Designing an antibody Fv against RecX

A tryptophan on a helix of the Clostridial regulatory protein RecX lies at the center of this binding site, among mostly acidic neighbors. Here an antibody Fv is modified against it step by step, each variant being compared with the parent sequence, the best design so far. All structures and binding effects are computed estimates that only experiments could confirm.

Target sequence: MYDNIEEFDKLKTKILKYIMYKKRTEKEVIQKFSSSVDQNLLEDVIEHLKEIGYINDESYIERAVNEFMAINTLSIREMKNKLYAKGISSDIIDWYFEKNEDEIVEYELRCAKKIILKKQPQMEREEIEQFLYRKGYSLEITKEAFEEV

Starting Fv: VH: DVQLQESGPSLVKPSQTLSLTCSVTGDSVSKRLWSWIRKFPGNRLEYMGYVSRSGSTNYNPSLKSRISITRDTSKNQYYLDLNSVTTEDTATYYCANLLMGYWGQGTLVTVSA VL: DIVLTQSPATLSVTPGNSVSLSCRASQSIGKDLHWYQQKSHESPRLLIKFATTRESGIPSRFSGSGSGTDFTLSINSVETEDFGMYFCQQDYNFRFTFGGGTKLEIK

In silico complex, binder last:
Amino acid sequence: MYDNIEEFDKLKTKILKYIMYKKRTEKEVIQKFSSSVDQNLLEDVIEHLKEIGYINDESYIERAVNEFMAINTLSIREMKNKLYAKGISSDIIDWYFEKNEDEIVEYELRCAKKIILKKQPQMEREEIEQFLYRKGYSLEITKEAFEEV
Amino acid sequence: DVQLQESGPSLVKPSQTLSLTCSVTGDSVSKRLWSWIRKFPGNRLEYMGYVSRSGSTNYNPSLKSRISITRDTSKNQYYLDLNSVTTEDTATYYCANLLMGYWGQGTLVTVSA
Amino acid sequence: DIVLTQSPATLSVTPGNSVSLSCRASQSIGKDLHWYQQKSHESPRLLIKFATTRESGIPSRFSGSGSGTDFTLSINSVETEDFGMYFCQQDYNFRFTFGGGTKLEIK
Repeated sequence: MYDNIEEFDKLKTKILKYIMYKKRTEKEVIQKFSSSVDQNLLEDVIEHLKEIGYINDESYIERAVNEFMAINTLSIREMKNKLYAKGISSDIIDWYFEKNEDEIVEYELRCAKKIILKKQPQMEREEIEQFLYRKGYSLEITKEAFEEV
Repeated sequence: DVQLQESGPSLVKPSQTLSLTCSVTGDSVSKRLWSWIRKFPGNRLEYMGYVSRSGSTNYNPSLKSRISITRDTSKNQYYLDLNSVTTEDTATYYCANLLMGYWGQGTLVTVSA
Repeated sequence: DIVLTQSPATLSVTPGNSVSLSCRASQSIGKDLHWYQQKSHESPRLLIKFATTRESGIPSRFSGSGSGTDFTLSINSVETEDFGMYFCQQDYNFRFTFGGGTKLEIK
């Protein structure tokens, strides 16, 4: 029991240094430490850090999406792929994008309109529609974006 | 307009599996996040879990070893299975989309010998 | 989990008077707090979404206020059909939780 507490605190300190340097997802923490420590100990420390708020994939996803939206270059499909690659599970990604659907639609329309305005002098509507489709925009978003430019 | 309707047995014996169906009309099961919630005697509500549009599930940790939520997109239905029930699982069960605030009418399930 | 604490547990009121129901969150949840009404043998009915936005078809005597940790549902001039249970619910994260409820009853 006493030795388990010392091992817990040692691992907690290592993980905190890793997190404090840069915000990390739960998957990133697991990948960093899983090969070097006991799996039960790692699970216990991760659960503790989640309980006290140092590991929070929901908080990570909100910050990441806000940063993506500020850049105005990624489609929603591209954003979801990046979040999945960071280790955020599909159920959390789906929850976040459904919860924030109004903001997501506004962003998608803004990005699609920007693309249309940039390409319209050089390309026909059908060519722009195909470009938007390949980049991950739905037909519905594309249609609405053309109506608003 | 979205409508949800629960169906299944009203009486289940202890140690058995409680199985419920939610039938959805007015929207596609494959396009939304769909939840199960239960209301205990005494009016306490408990979120049980959801199935998302990609088919991924998330469960309340208190139920994680006993709960399964699945769906059948061809029937536009999703399902709750709760294993190893006890009398403490007696509740009114609701299907819902909590993000849009749509609820079924609820079905009372009694767990009794 | 995010705990929602509703108070009072029971609120007795004479029709025509106004009431306020409280919901307190165990951490800041911004405006991700929703109010439901549930009458006997009925499903929950969404009244207020995102702390302050009245759902379509809900009478104007219902209003919501607050953000962060402290939230209030107000009912001006309570009508007889308003008696029942009131719940708050958060979707700030994917582990949805509900308050314990306030029973609104006739005095």

HC and LC mark the antibody's heavy and light chains, and residues without a prefix belong to RecX. Numbering runs sequentially along each chain. At the start, HC L33, HC L99, LC F94 and LC F96 surround the tryptophan, W95.

What does HC S52G do in CDR-H2? Result: Predicted affinity decreases sharply. The serine rests against D94 and hydrogen-bonds to it, whereas the glycine variant cannot be placed reliably on RecX. Losing the hydroxyl and loosening the loop may both contribute.

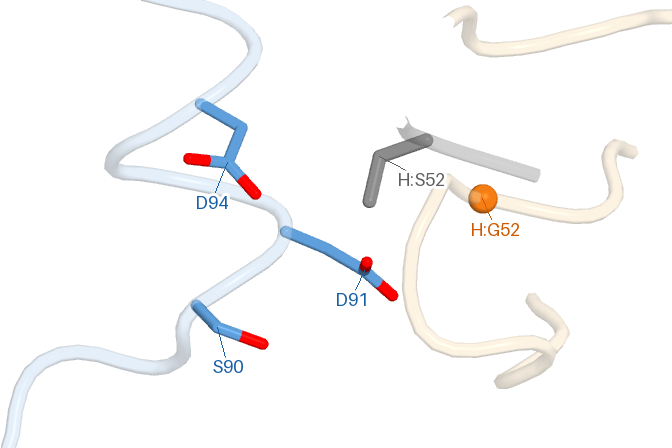
HC S52G is shown near S90, D91 and D94, with the old side chain gray, the new residue orange and the target blue. Only one of the repeated predictions is pictured each time, with dashes for its possible hydrogen bonds; a bond that most other predictions lack is treated as absent in the text.

How does HC R32N/L33R/R53H fare across CDR-H1 and CDR-H2? Result: It is a much poorer predicted binder. The original residues supply a salt bridge to E101 and packing against D94, W95 and E98. The variant has no dependable binding geometry, and the loss cannot be assigned to one substitution.

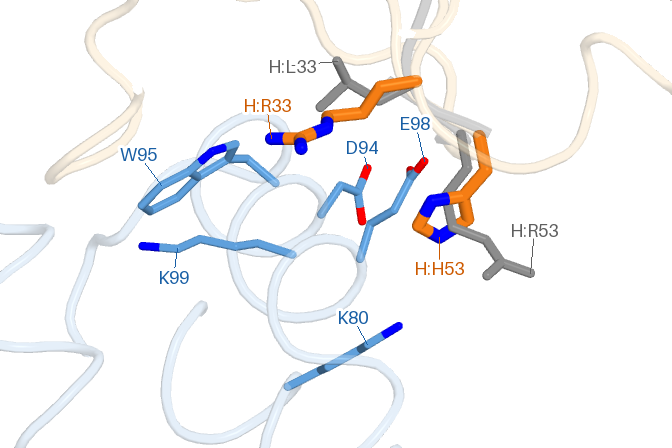
HC L33R/R53H is overlaid on the earlier pose, near K80, D94, W95, E98 and K99.

What about HC R32G/S56G with LC D91F? Result: The calculation strongly disfavors this step. In the parent sequence, HC R32 pairs with E101, HC S56 lies against S90 and D91, and LC D91 makes a backbone hydrogen bond with K99. No trustworthy complex emerges to show which change matters.

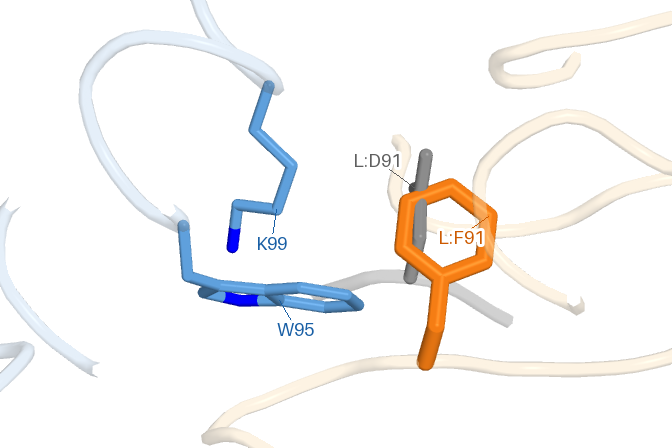
LC D91F appears beside W95 and K99.

How does LC F94V affect CDR-L3? Result: Predicted affinity increases, and the substitution is kept. Phenylalanine touches I92 and W95. Valine retains the W95 contact, leans on E58 and forms a backbone hydrogen bond with it, while HC S56 gains a bond to the D91 backbone. A smaller hydrophobic group may let the loops settle more closely.

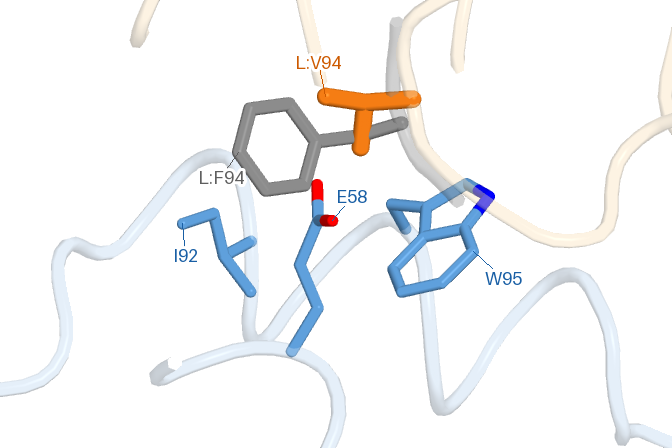
LC F94V is shown with E58, I92 and W95.

What follows from LC V94E at the same position? Result: Computed binding goes down steeply, so valine stays. The model finds no convincing arrangement. Glutamate would replace nonpolar packing on W95 with a negative charge near E58 and D91, which probably repel it.

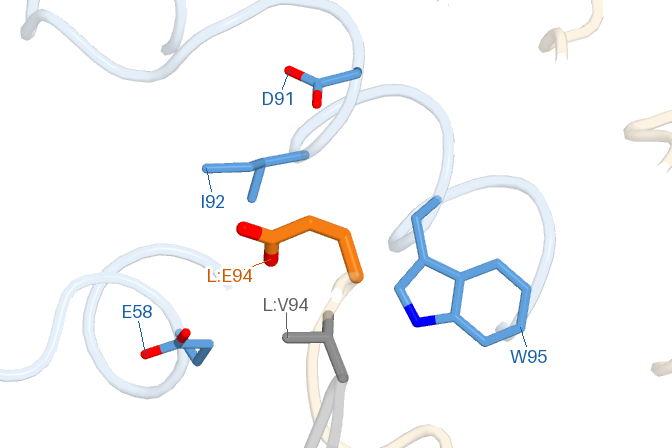
LC V94E is drawn among E58, D91, I92 and W95.

What is the effect of HC T57N in CDR-H2? Result: It is predicted to be about neutral and is not adopted. Both side chains only graze D91, so little changes at the interface.

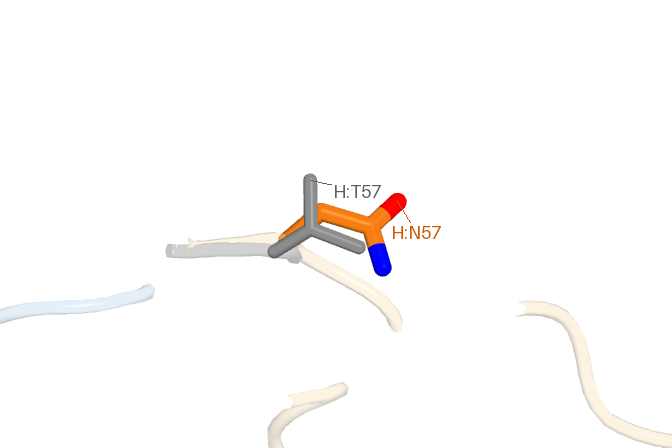
HC T57N is shown with no target residue near enough to draw.

How does the site respond to HC L33F in CDR-H1? Result: The variant is a better predicted binder and becomes the parent sequence. Leucine lies against W95 and has a backbone hydrogen bond with E98, while phenylalanine spreads across D91, D94, W95 and E98. Nearby, HC S52 switches its hydrogen bond from D94 to D91, and HC Y50 moves its own from the D91 backbone to the side chain. Broader coverage of the helix plausibly explains the gain.

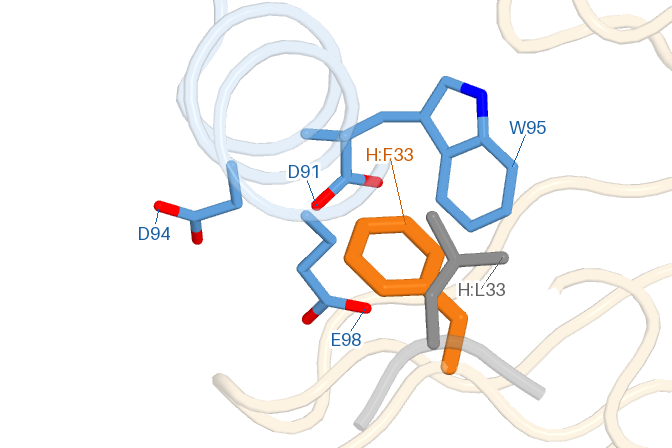
HC L33F is shown against D91, D94, W95 and E98.

What does LC D32Y do in CDR-L1? Result: It is predicted to be strongly deleterious. Aspartate forms a salt bridge with K99, whereas tyrosine touches K99 and E62 and hydrogen-bonds to the latter. HC Y50 also loses its hold on D91. In this setting, the new contacts apparently fail to repay those losses.

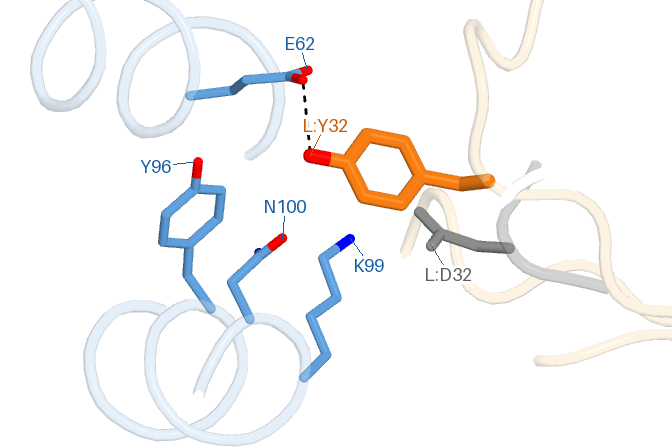
LC D32Y appears with E62, Y96, K99 and N100.

And HC L99A in CDR-H3? Result: Computed binding goes up, and alanine is carried forward. It gives up leucine's contact with K99 but still meets W95 and E98. HC R32 regains packing on E98 and HC F33 makes a backbone hydrogen bond there, suggesting that less bulk lets CDR-H1 seat better.

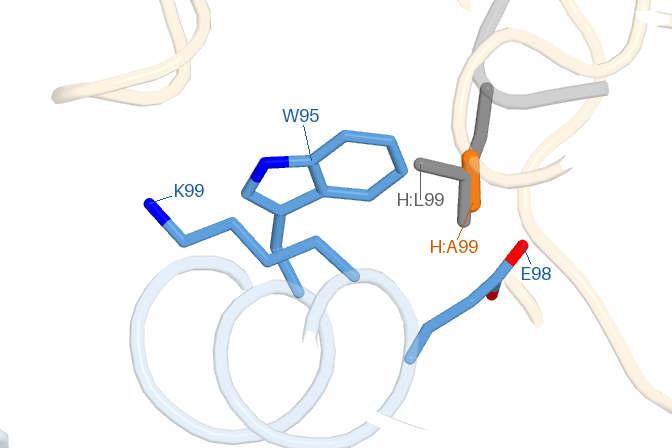
HC L99A is drawn beside W95, E98 and K99.

What happens with HC R53Y in CDR-H2? Result: Predicted affinity decreases. Arginine rests on D94, although close to the like charge of K80. With tyrosine, the Fv docks differently, placing this residue by E43, D44 and E47. Removing an apparent repulsion does not necessarily preserve the surrounding interface.

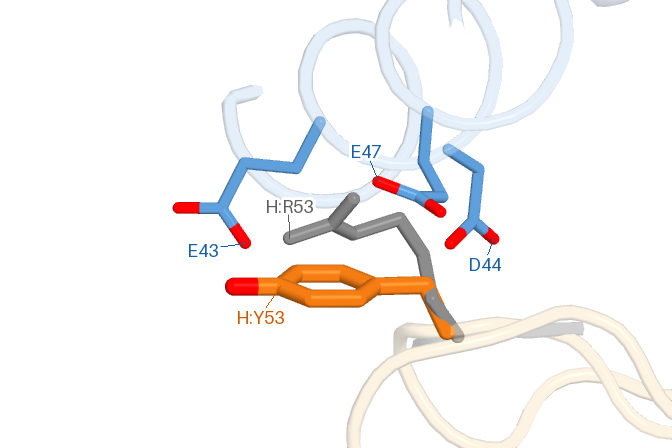
HC R53Y is shown near E43, D44 and E47, with the old binder overlaid on the new pose.

How does LC D91E fare in CDR-L3? Result: It is a far poorer predicted binder. Aspartate forms a salt bridge with K99 and backbone hydrogen bonds with W95 and K99. Glutamate ends up by K12, H48 and I52 in another binding mode. The charge is unchanged, so the extra length may be what fits badly.

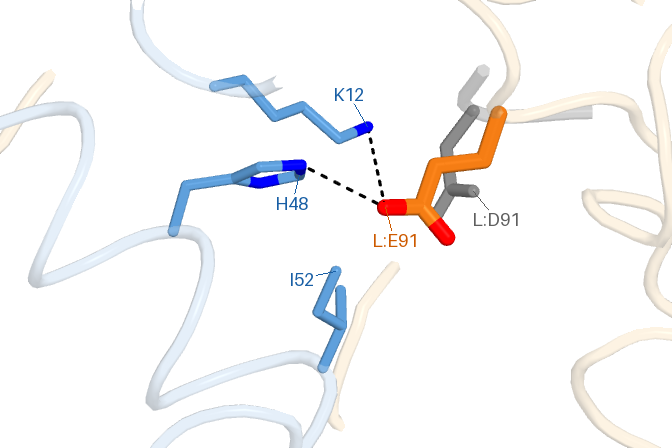
LC D91E is shown near K12, H48 and I52, with the old binder overlaid on the new pose.

What comes of LC F96Y in the same loop? Result: Computed binding drops markedly. Both rings lie against W95, and tyrosine adds a hydrogen bond to it. However, HC F33 and HC Y50 lose contacts with D91, and LC D32 approaches the like-charged E62. Accommodating the hydroxyl seems to disturb the wider interface.

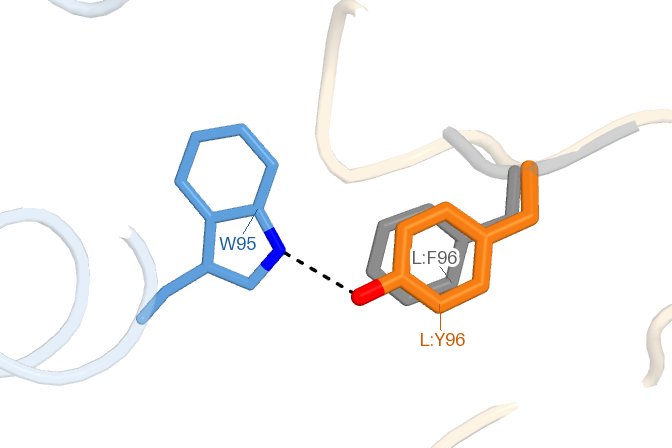
LC F96Y appears beside W95, with the old binder overlaid on the new pose.

What does the framework substitution LC K49R do? Result: Predicted affinity is essentially unchanged, and lysine remains. Its salt bridge with D102 disappears and arginine finds no lasting partner, suggesting that this particular pairing contributes little.

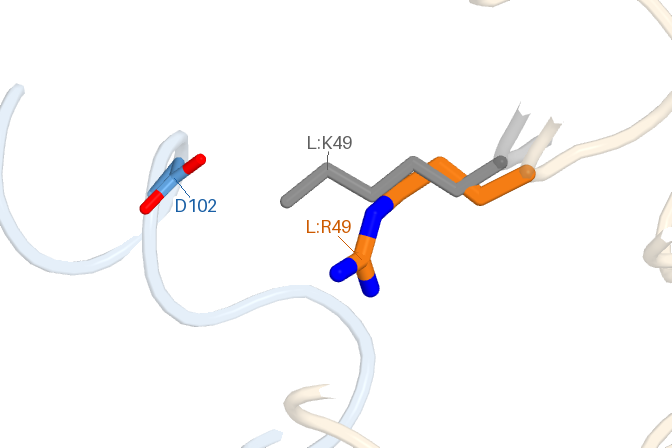
LC K49R is drawn with D102.

How does HC M100R combine with LC G30S/D32Y? Result: The calculation favors the combination, and all three enter the parent sequence. Two previously unengaged positions find partners: HC R100 in CDR-H3 forms a salt bridge with D102, and LC S30 in CDR-L1 hydrogen-bonds to E62. LC Y32 lies against K99 and bonds to N100, while K99 loses its salt bridges to the light chain. Since LC D32Y alone is disfavored in an earlier parent, its effect appears to depend on context, and no single substitution can take the credit.

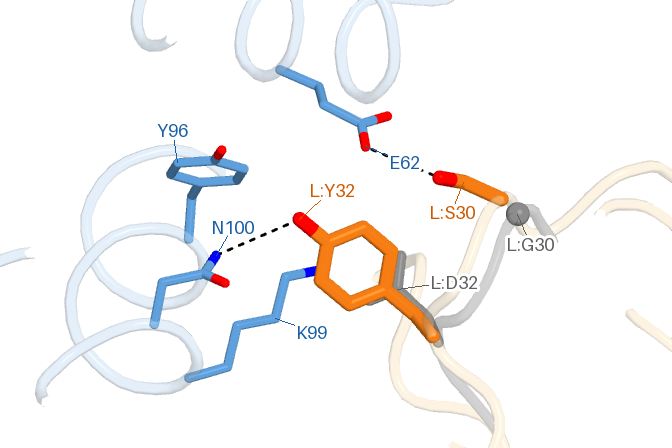
LC G30S/D32Y is shown with E62, Y96, K99 and N100.

What about HC Y50R with LC D91S/Y92N? Result: Predicted affinity decreases greatly. HC R50 loses tyrosine's contacts with D91, and LC N92 gives up those with N56 and E58, although LC S91 preserves the contacts at its position. Hydrogen bonds from HC S56 and HC N97 also vanish. Losing the two tyrosines is a plausible cause, but this step does not isolate it.

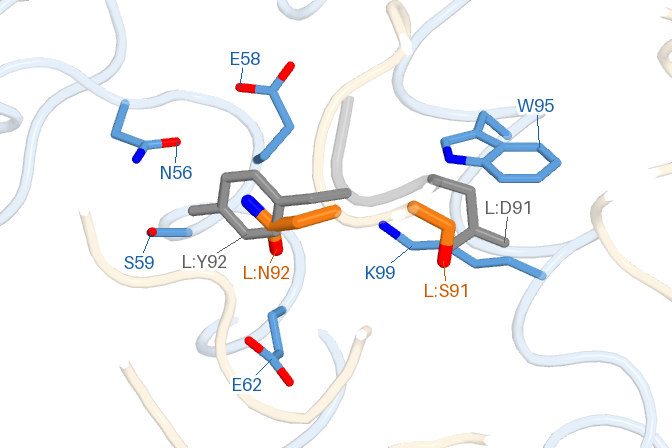
LC D91S/Y92N appears among N56, E58, S59, E62, W95 and K99.

The best design overall carries HC L33F/L99A/M100R and LC G30S/D32Y/F94V. It is a far better predicted binder than the start, with a confidently modelled interface.

Final Fv: VH: DVQLQESGPSLVKPSQTLSLTCSVTGDSVSKRFWSWIRKFPGNRLEYMGYVSRSGSTNYNPSLKSRISITRDTSKNQYYLDLNSVTTEDTATYYCANLARGYWGQGTLVTVSA VL: DIVLTQSPATLSVTPGNSVSLSCRASQSISKYLHWYQQKSHESPRLLIKFATTRESGIPSRFSGSGSGTDFTLSINSVETEDFGMYFCQQDYNVRFTFGGGTKLEIK

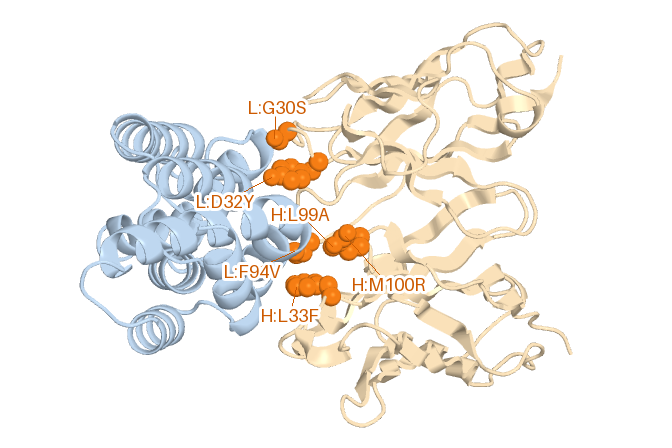
The final complex shows RecX in pale blue and the Fv in pale orange, with substituted side chains as orange spheres.

For this target, the predictions favor a carefully sized nonpolar cradle around W95: phenylalanine at HC 33 and LC 96, with smaller alanine at HC 99 and valine at LC 94. Around it, the preferred design offers hydroxyls to D91 from HC Y50, HC S52 and HC S56, and arginines to E101 and D102 from HC 32 and HC 100. LC S30 and LC Y32 are favored as a set with HC R100, while HC R53, LC D91 and LC Y92 are best retained. The calculations discourage negative charge at LC 94, a hydroxyl at LC 96, a longer acid at LC 91, glycine at HC 52, and tyrosine at LC 32 on its own.